Biochemist: The target is a RelE/ParE family toxin from a type II toxin-antitoxin system in Haloarcula, and the binder is a nanobody.

Target sequence: MADVLLAESATDELASFQPDIEQRIRDKLKQAGENPDHYLERLQGRETFKLKIGREYRAEIDWDKNEPVLRVLRIGHRDGFYDS

Starting nanobody: EVQVVESGGGLVQPGGSLRLSCAASGFNSSGDSWVVAWYRQAPGNQHERVAIILSSGRTIYRDSVKGRFTISRDNAKNTGYLQMNSLKSEDTAVYYCATYIVRGLRVDGTEDYWGQGTQVTVSS

Here is the predicted structure of the unmutated complex.
Amino acid sequence: MADVLLAESATDELASFQPDIEQRIRDKLKQAGENPDHYLERLQGRETFKLKIGREYRAEIDWDKNEPVLRVLRIGHRDGFYDS
Amino acid sequence: EVQVVESGGGLVQPGGSLRLSCAASGFNSSGDSWVVAWYRQAPGNQHERVAIILSSGRTIYRDSVKGRFTISRDNAKNTGYLQMNSLKSEDTAVYYCATYIVRGLRVDGTEDYWGQGTQVTVSS
Repeated sequence: MADVLLAESATDELASFQPDIEQRIRDKLKQAGENPDHYLERLQGRETFKLKIGREYRAEIDWDKNEPVLRVLRIGHRDGFYDS
Repeated sequence: EVQVVESGGGLVQPGGSLRLSCAASGFNSSGDSWVVAWYRQAPGNQHERVAIILSSGRTIYRDSVKGRFTISRDNAKNTGYLQMNSLKSEDTAVYYCATYIVRGLRVDGTEDYWGQGTQVTVSS
């Protein structure tokens, strides 16, 4: 239902993964756009949301529920993801 | 409409060099960051990523081409390049340029732009 758009830094992060991993991440992001309330978890203390992508990867997402858009701010490996 | 055209392919002997170009039109890459990747596909094989240059300038290479191939780009000309040195028969393939603009990239692939390919043949 929502379009999924990547910020500049998230695009580089996505493109840096091996192609099969990149496709898995793209597929999960598209799935989240189809049903954001199901997949997105509000990050405590932040205005942004988390998406789990398999066991190893996470995305931070800016979701304005008044617009049909998810904006992916960053993508990374689970370990250390929230230390930035 | 964004269009991507590869050039620079050809027939070359083992140990030779070629420089591939990837000319993009329909967007302003001097004002926008973009990613350029080179893929290749030989007959009977799946296509594989050879090299990528990220919007940051960071480069990543397939292990089999490291030290022999160099990816670069010229944002003022909207053009990416793949310098291929010390070519081997296993480098024979159709080479494809893939590009995308990093601002507003859509995950469904509708903003991923591919050329039609340029043939590289390495043969005695």

Where do they meet?

Structural biologist: The site spans the target's strand from D3 to L6 and its helical stretches from E8 to S16 and P19 to K30. Numbering is sequential along each chain, without an antibody scheme. All structures and binding effects here are computed rather than measured, and may be mistaken.

Biochemist: Round one makes V35K/L54R in the nanobody. V35 in CDR1 grazes target T11, D12 and A15, while L54 in CDR2 rests on A15 and S16. What happens?

Structural biologist: The modelled interface deteriorates sharply, and no reliable pose emerges. Long charged side chains may fit poorly around target A15, but neither substitution can be blamed alone.

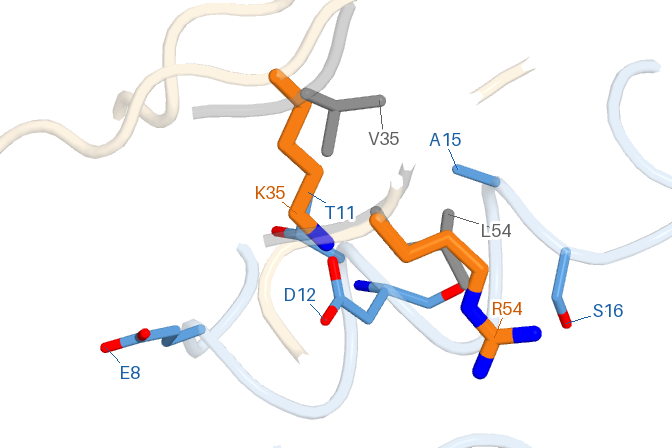
V35K/L54R overlaid on the earlier pose near target E8, T11, D12, A15 and S16, with old side chains gray, new ones orange and target residues blue. These views use one predicted model apiece and draw its polar contacts as dashes; the text follows the consensus of the predictions, so the two can differ.

Biochemist: V102 in CDR3 touches target E8 and T11, and its backbone hydrogen-bonds to T11. How does V102L fare?

Structural biologist: It brings a large deterioration against the parent sequence, meaning the best design so far. The nanobody's placement becomes uncertain, perhaps because leucine is too long for the space beside the helix.

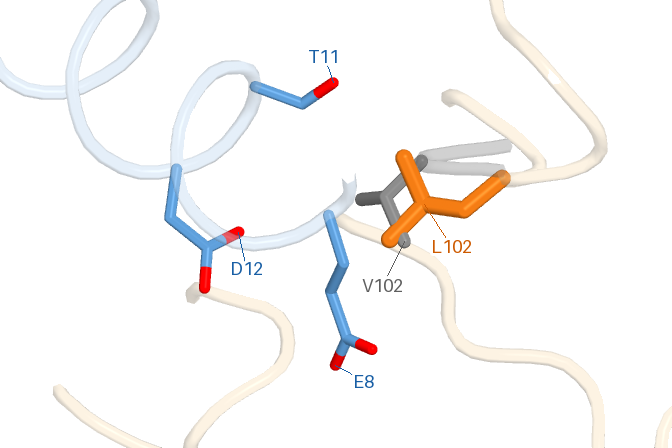
V102L beside target E8, T11 and D12.

Biochemist: What about V35P/L54K, replacing the same valine and leucine near target A15?

Structural biologist: Again the modelled interface deteriorates greatly, with no dependable pose. Proline could distort the backbone, or lysine could spoil a nonpolar contact.

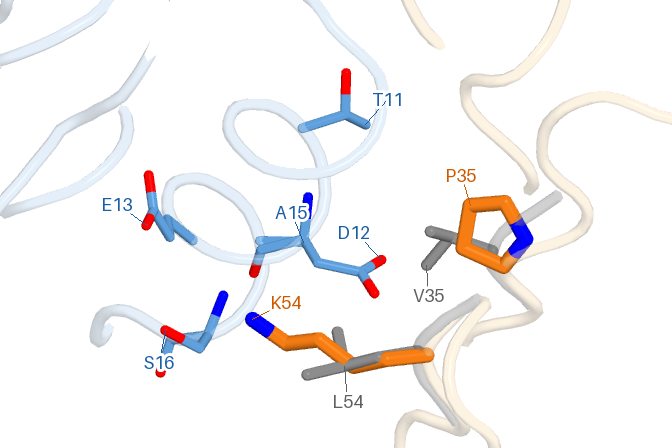
V35P/L54K overlaid on the earlier pose near target D12, A15 and S16.

Biochemist: I60V trims a CDR2 residue lying against target S16. Does that register?

Structural biologist: The modelled interface deteriorates steeply, and the docking is unresolved. That modest contact hardly explains so large an effect.

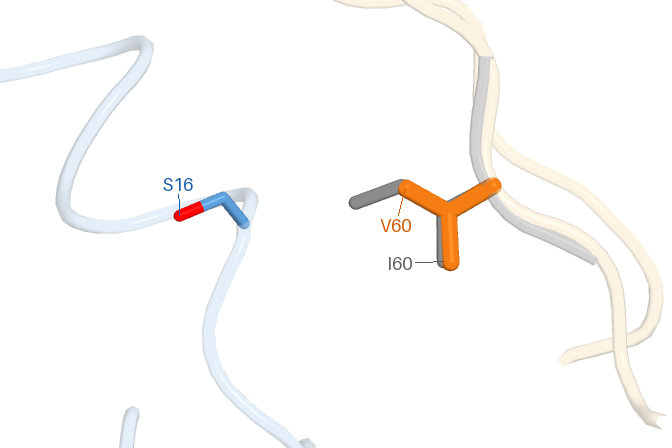
I60V overlaid on the earlier pose beside target S16.

Biochemist: R106 in CDR3 forms a salt bridge with target D3 and leans on L5. What follows from R106E?

Structural biologist: A severe deterioration, leaving no trustworthy model of the complex. The reversed charge probably turns attraction to D3 into repulsion.

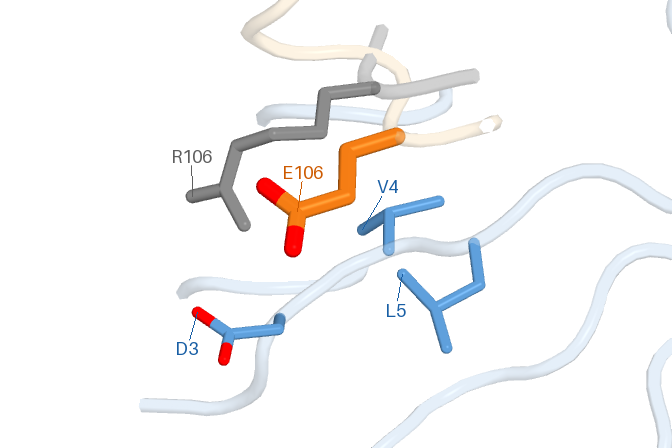
R106E beside target D3, V4 and L5.

Biochemist: Next is V102K/G104W. The valine contacts target E8 and T11, and the glycine skims L5 and L6.

Structural biologist: The modelled interface deteriorates, though less than in the preceding rounds. No clear pose appears; added bulk at either position, or lost glycine flexibility, might be responsible.

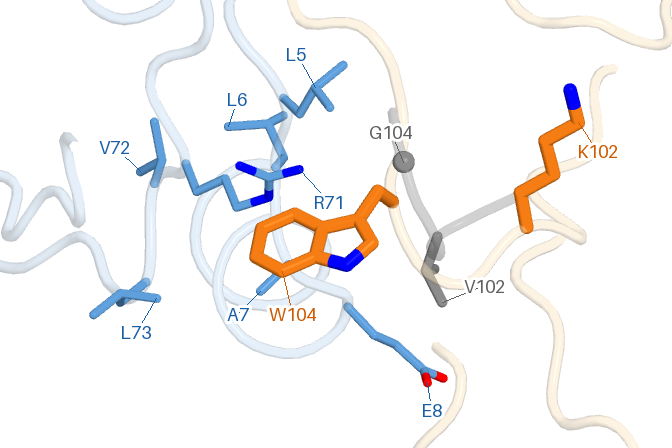
V102K/G104W near target L5 to E8 and R71 to L73.

Biochemist: Binder V107 pairs its backbone with target V4, hydrogen-bonds to R26, and nestles among V4, L6, L29 and K30. What does V107M do?

Structural biologist: It makes the modelled interface deteriorate sharply, with no settled placement. Methionine is also hydrophobic, so the difficulty is probably its length or shape.

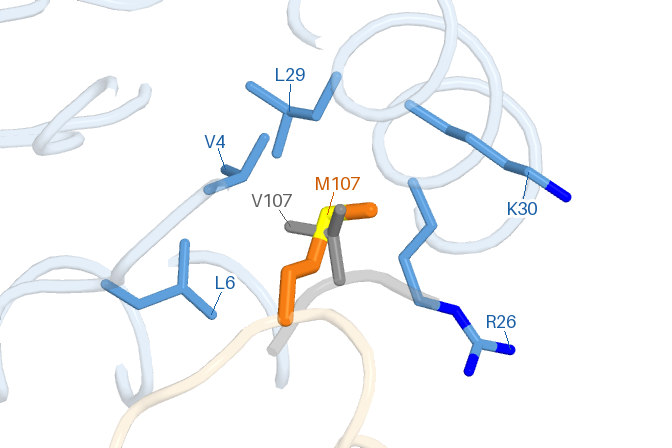
V107M among target V4, L6, R26, L29 and K30.

Biochemist: And V107D, in that same pocket?

Structural biologist: Here too the deterioration is large and the predicted pose unreliable. Aspartate is near valine's size, but burying its charge among nonpolar groups is likely costly.

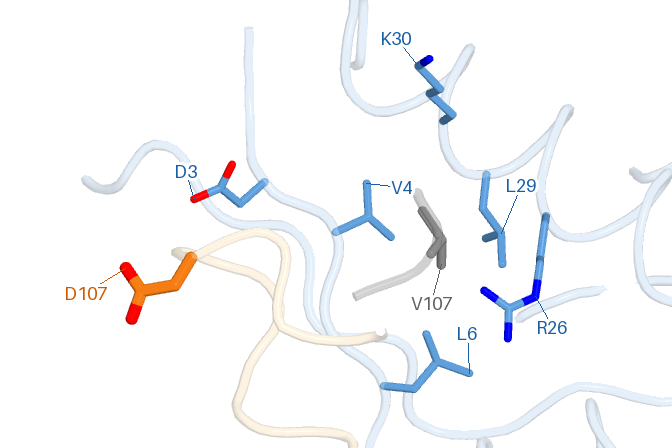
V107D overlaid on the earlier pose near target D3, V4, L6 and L29.

Biochemist: Round nine is R58H/L105F. Binder R58 brushes target S16, while L105 touches T11 and pairs backbones with L6.

Structural biologist: The modelled interface holds about level, so the parent sequence stays. H58 has no persistent contact, and F105 keeps the backbone bond while resting on target E8. Framework R49 shifts its hydrogen bonding from the backbone of target A15 and F17 to that of S16. Position 105 may be tolerant because its hydrogen bonding needs no particular side chain.

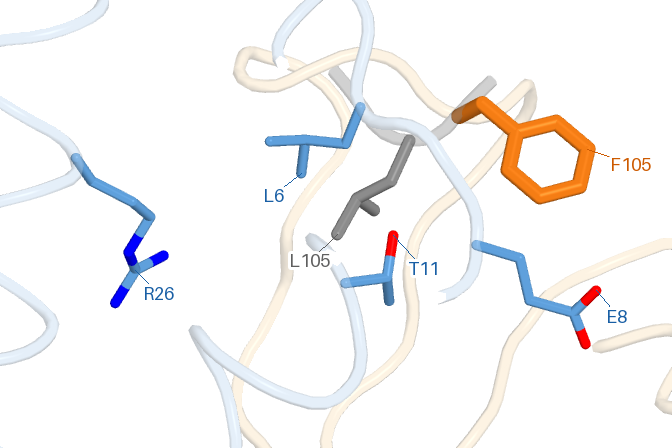
L105F near target L6, E8, T11 and R26.

Biochemist: How about R58S/V107Y, altering the light touch on target S16 and the valine between V4 and L29?

Structural biologist: The modelled interface deteriorates heavily, without a credible pose. I suspect tyrosine crowds the pocket, although this round doesn't separate the substitutions.

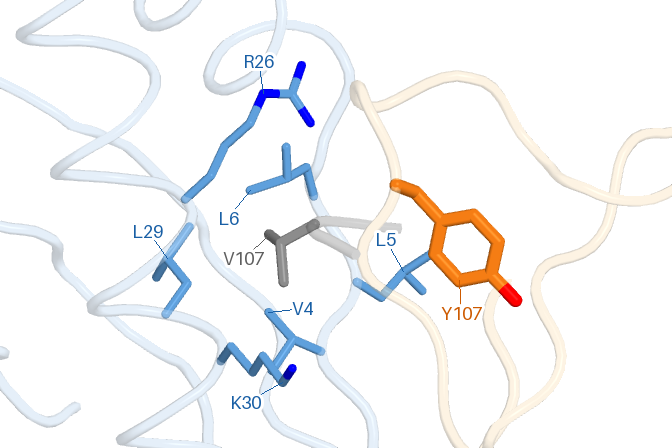
V107Y among target V4, L6, L29 and K30.

Biochemist: Y100L/T110I changes CDR3. Y100 lies against target T11 and A15, and T110 has no stable contact. What is the result?

Structural biologist: The modelled interface improves greatly, and this becomes the parent sequence. L100 contacts target A15 and E22, while I110 meets L6 and R26 and hydrogen-bonds to R26 through its backbone. Binder V35 settles against target A15, S56 gains a hydrogen bond to D12, and R49 switches to the S16 backbone. The aliphatic pair may seat the loop better, but the credit can't be divided.

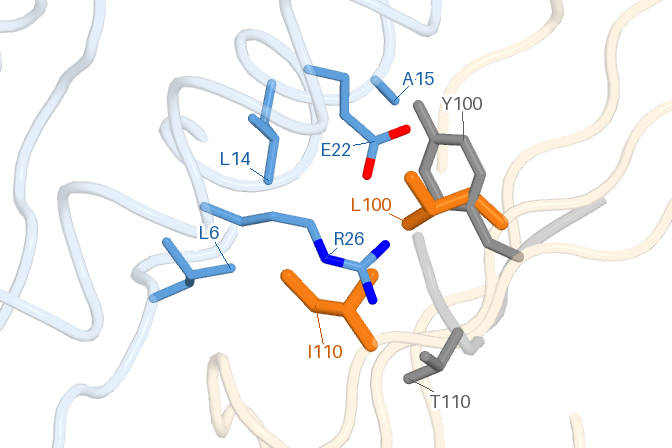
Y100L/T110I near target L6, A15, E22 and R26, with the old binder overlaid on the new pose.

Biochemist: Binder L54 now rests on target D12. What does L54P give?

Structural biologist: A large deterioration of the modelled interface. Proline still touches D12, and binder I110 loses target L6. Those contacts explain little; proline may strain CDR2.

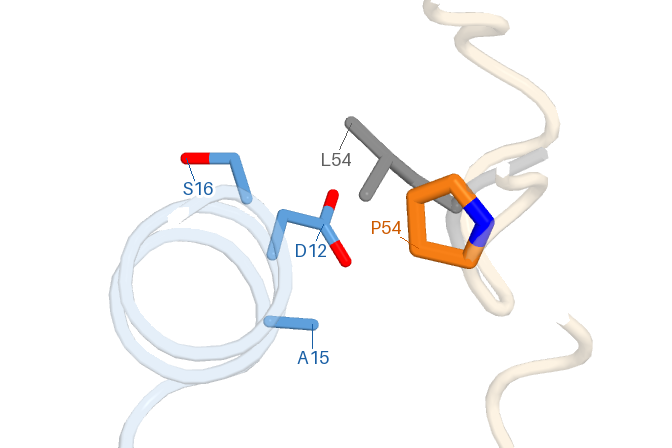
L54P beside target D12, A15 and S16.

Biochemist: And V35K alone, where valine sits against target A15?

Structural biologist: The modelled interface improves, and K35 joins the parent sequence. It forms salt bridges with target E8 and D12, hydrogen-bonds to T11 and still touches A15. Binder S33 and S55 gain hydrogen bonds, though I110 loses target L6. Lysine plausibly suits this acidic helix face, so round one may reflect L54R or the different background.

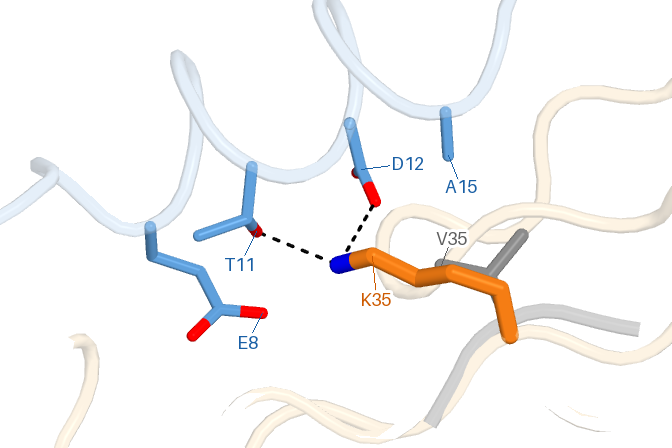
V35K beside target E8, T11, D12 and A15.

Biochemist: V107Y now comes by itself, replacing the valine among target V4, L6, L29 and K30.

Structural biologist: The modelled interface deteriorates drastically. Tyrosine keeps the backbone pairing with V4 but loses L6, and binder S33 and K35 lose their links to target E8. The ring seems too large to sit as valine does.

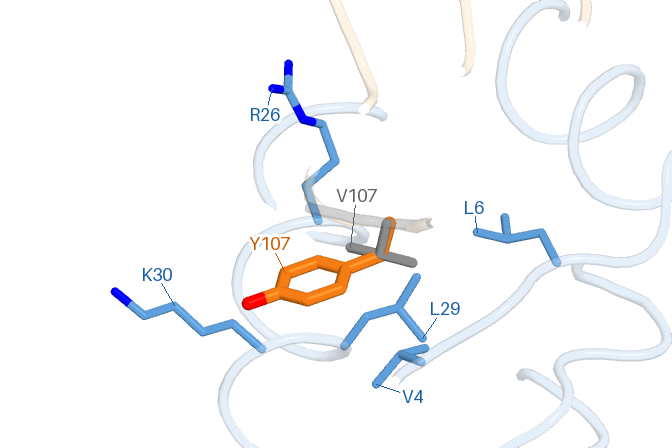
V107Y among target V4, L6, R26, L29 and K30.

Biochemist: What of I110E/D112K? Binder I110 lies along target R26, and D112 forms a salt bridge with R26 while sitting near the like-charged E22.

Structural biologist: The deterioration is severe, and the prediction finds no firm pose. Lysine may repel R26 and glutamate may forfeit nonpolar contact, but their effects are entangled.

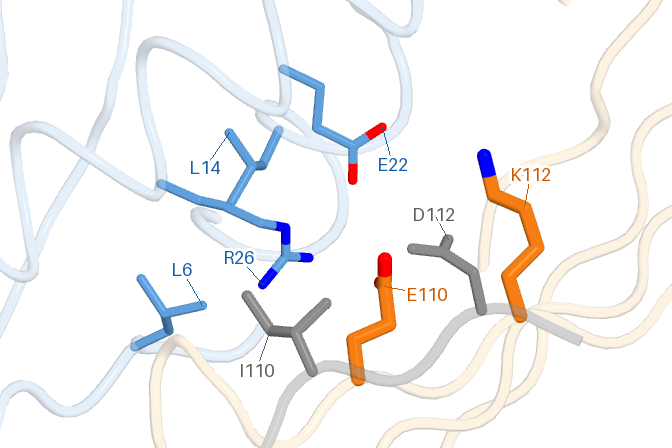
I110E/D112K near target L6, L14, E22 and R26.

Biochemist: How does V107W do in valine's place among target V4, L6, L29 and K30?

Structural biologist: The modelled interface deteriorates greatly, with no convincing placement. Tryptophan probably overfills the pocket, consistent with methionine and tyrosine.

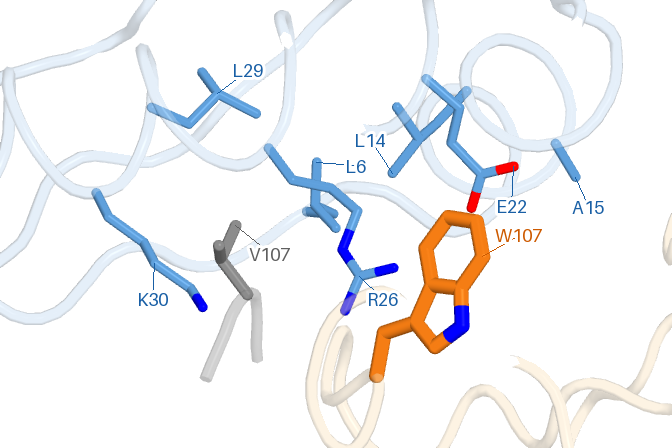
V107W overlaid on the earlier pose near target L6, R26, L29 and K30.

Biochemist: Consider K35Q/S55N. Binder K35 bridges to target E8 and D12 and touches T11 and A15, while S55 hydrogen-bonds to E8 and D12.

Structural biologist: With this pair the modelled interface improves, and both are carried forward. Q35 rests on target A15, N55 keeps only the backbone hydrogen bond to D12, and binder S33 loses E8. The thinner polar network doesn't explain the gain. Glutamine might cost less to bury than lysine, but neither substitution is isolated.

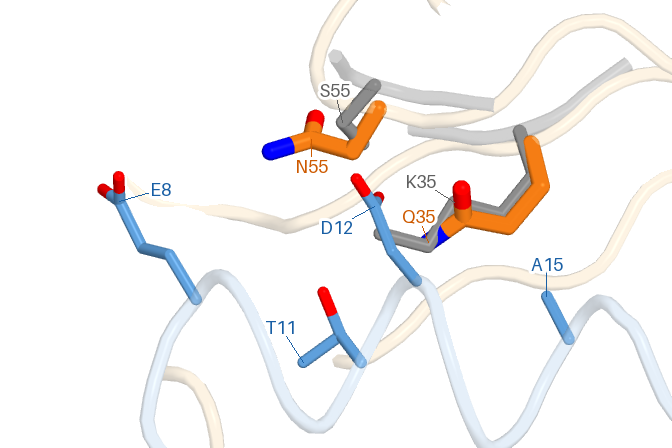
K35Q/S55N beside target E8, T11, D12 and A15.

Biochemist: Which design is best overall?

Structural biologist: The one carrying V35Q/S55N/Y100L/T110I relative to the start. Its modelled interface is greatly improved and confidently placed.

Final nanobody: EVQVVESGGGLVQPGGSLRLSCAASGFNSSGDSWQVAWYRQAPGNQHERVAIILNSGRTIYRDSVKGRFTISRDNAKNTGYLQMNSLKSEDTAVYYCATLIVRGLRVDGIEDYWGQGTQVTVSS

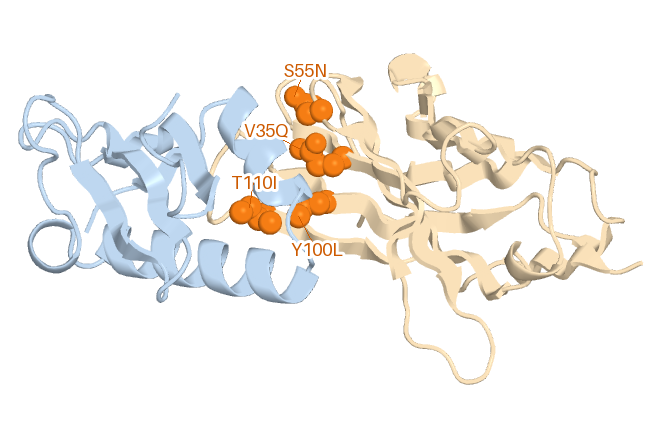
The final complex, with the target pale blue, the binder pale orange and side chains differing from the start as orange spheres.

Biochemist: So what does this target want from a binder?

Structural biologist: The predictions favor a CDR3 that pairs with the target's strand through the backbones of binder 105 and 107. They prefer compact valines at 102 and 107, arginine at 106 facing target D3, and aspartate at 112 facing target R26. Leucine at 100 and isoleucine at 110 are favored together, against target E22 and R26, while 105 appears to accept leucine or phenylalanine.

Along the target's first helix, they favor hydrogen bonds from binder 55 and 56 to D12, with leucine kept at 54 and isoleucine at 60. Position 35 takes a long polar side chain against target A15: lysine or, better, glutamine paired with N55.

The predictions argue against extra bulk or charge at binder 107, longer side chains at 102, proline at 54 and charge reversal at 106, and also against the combination I110E/D112K.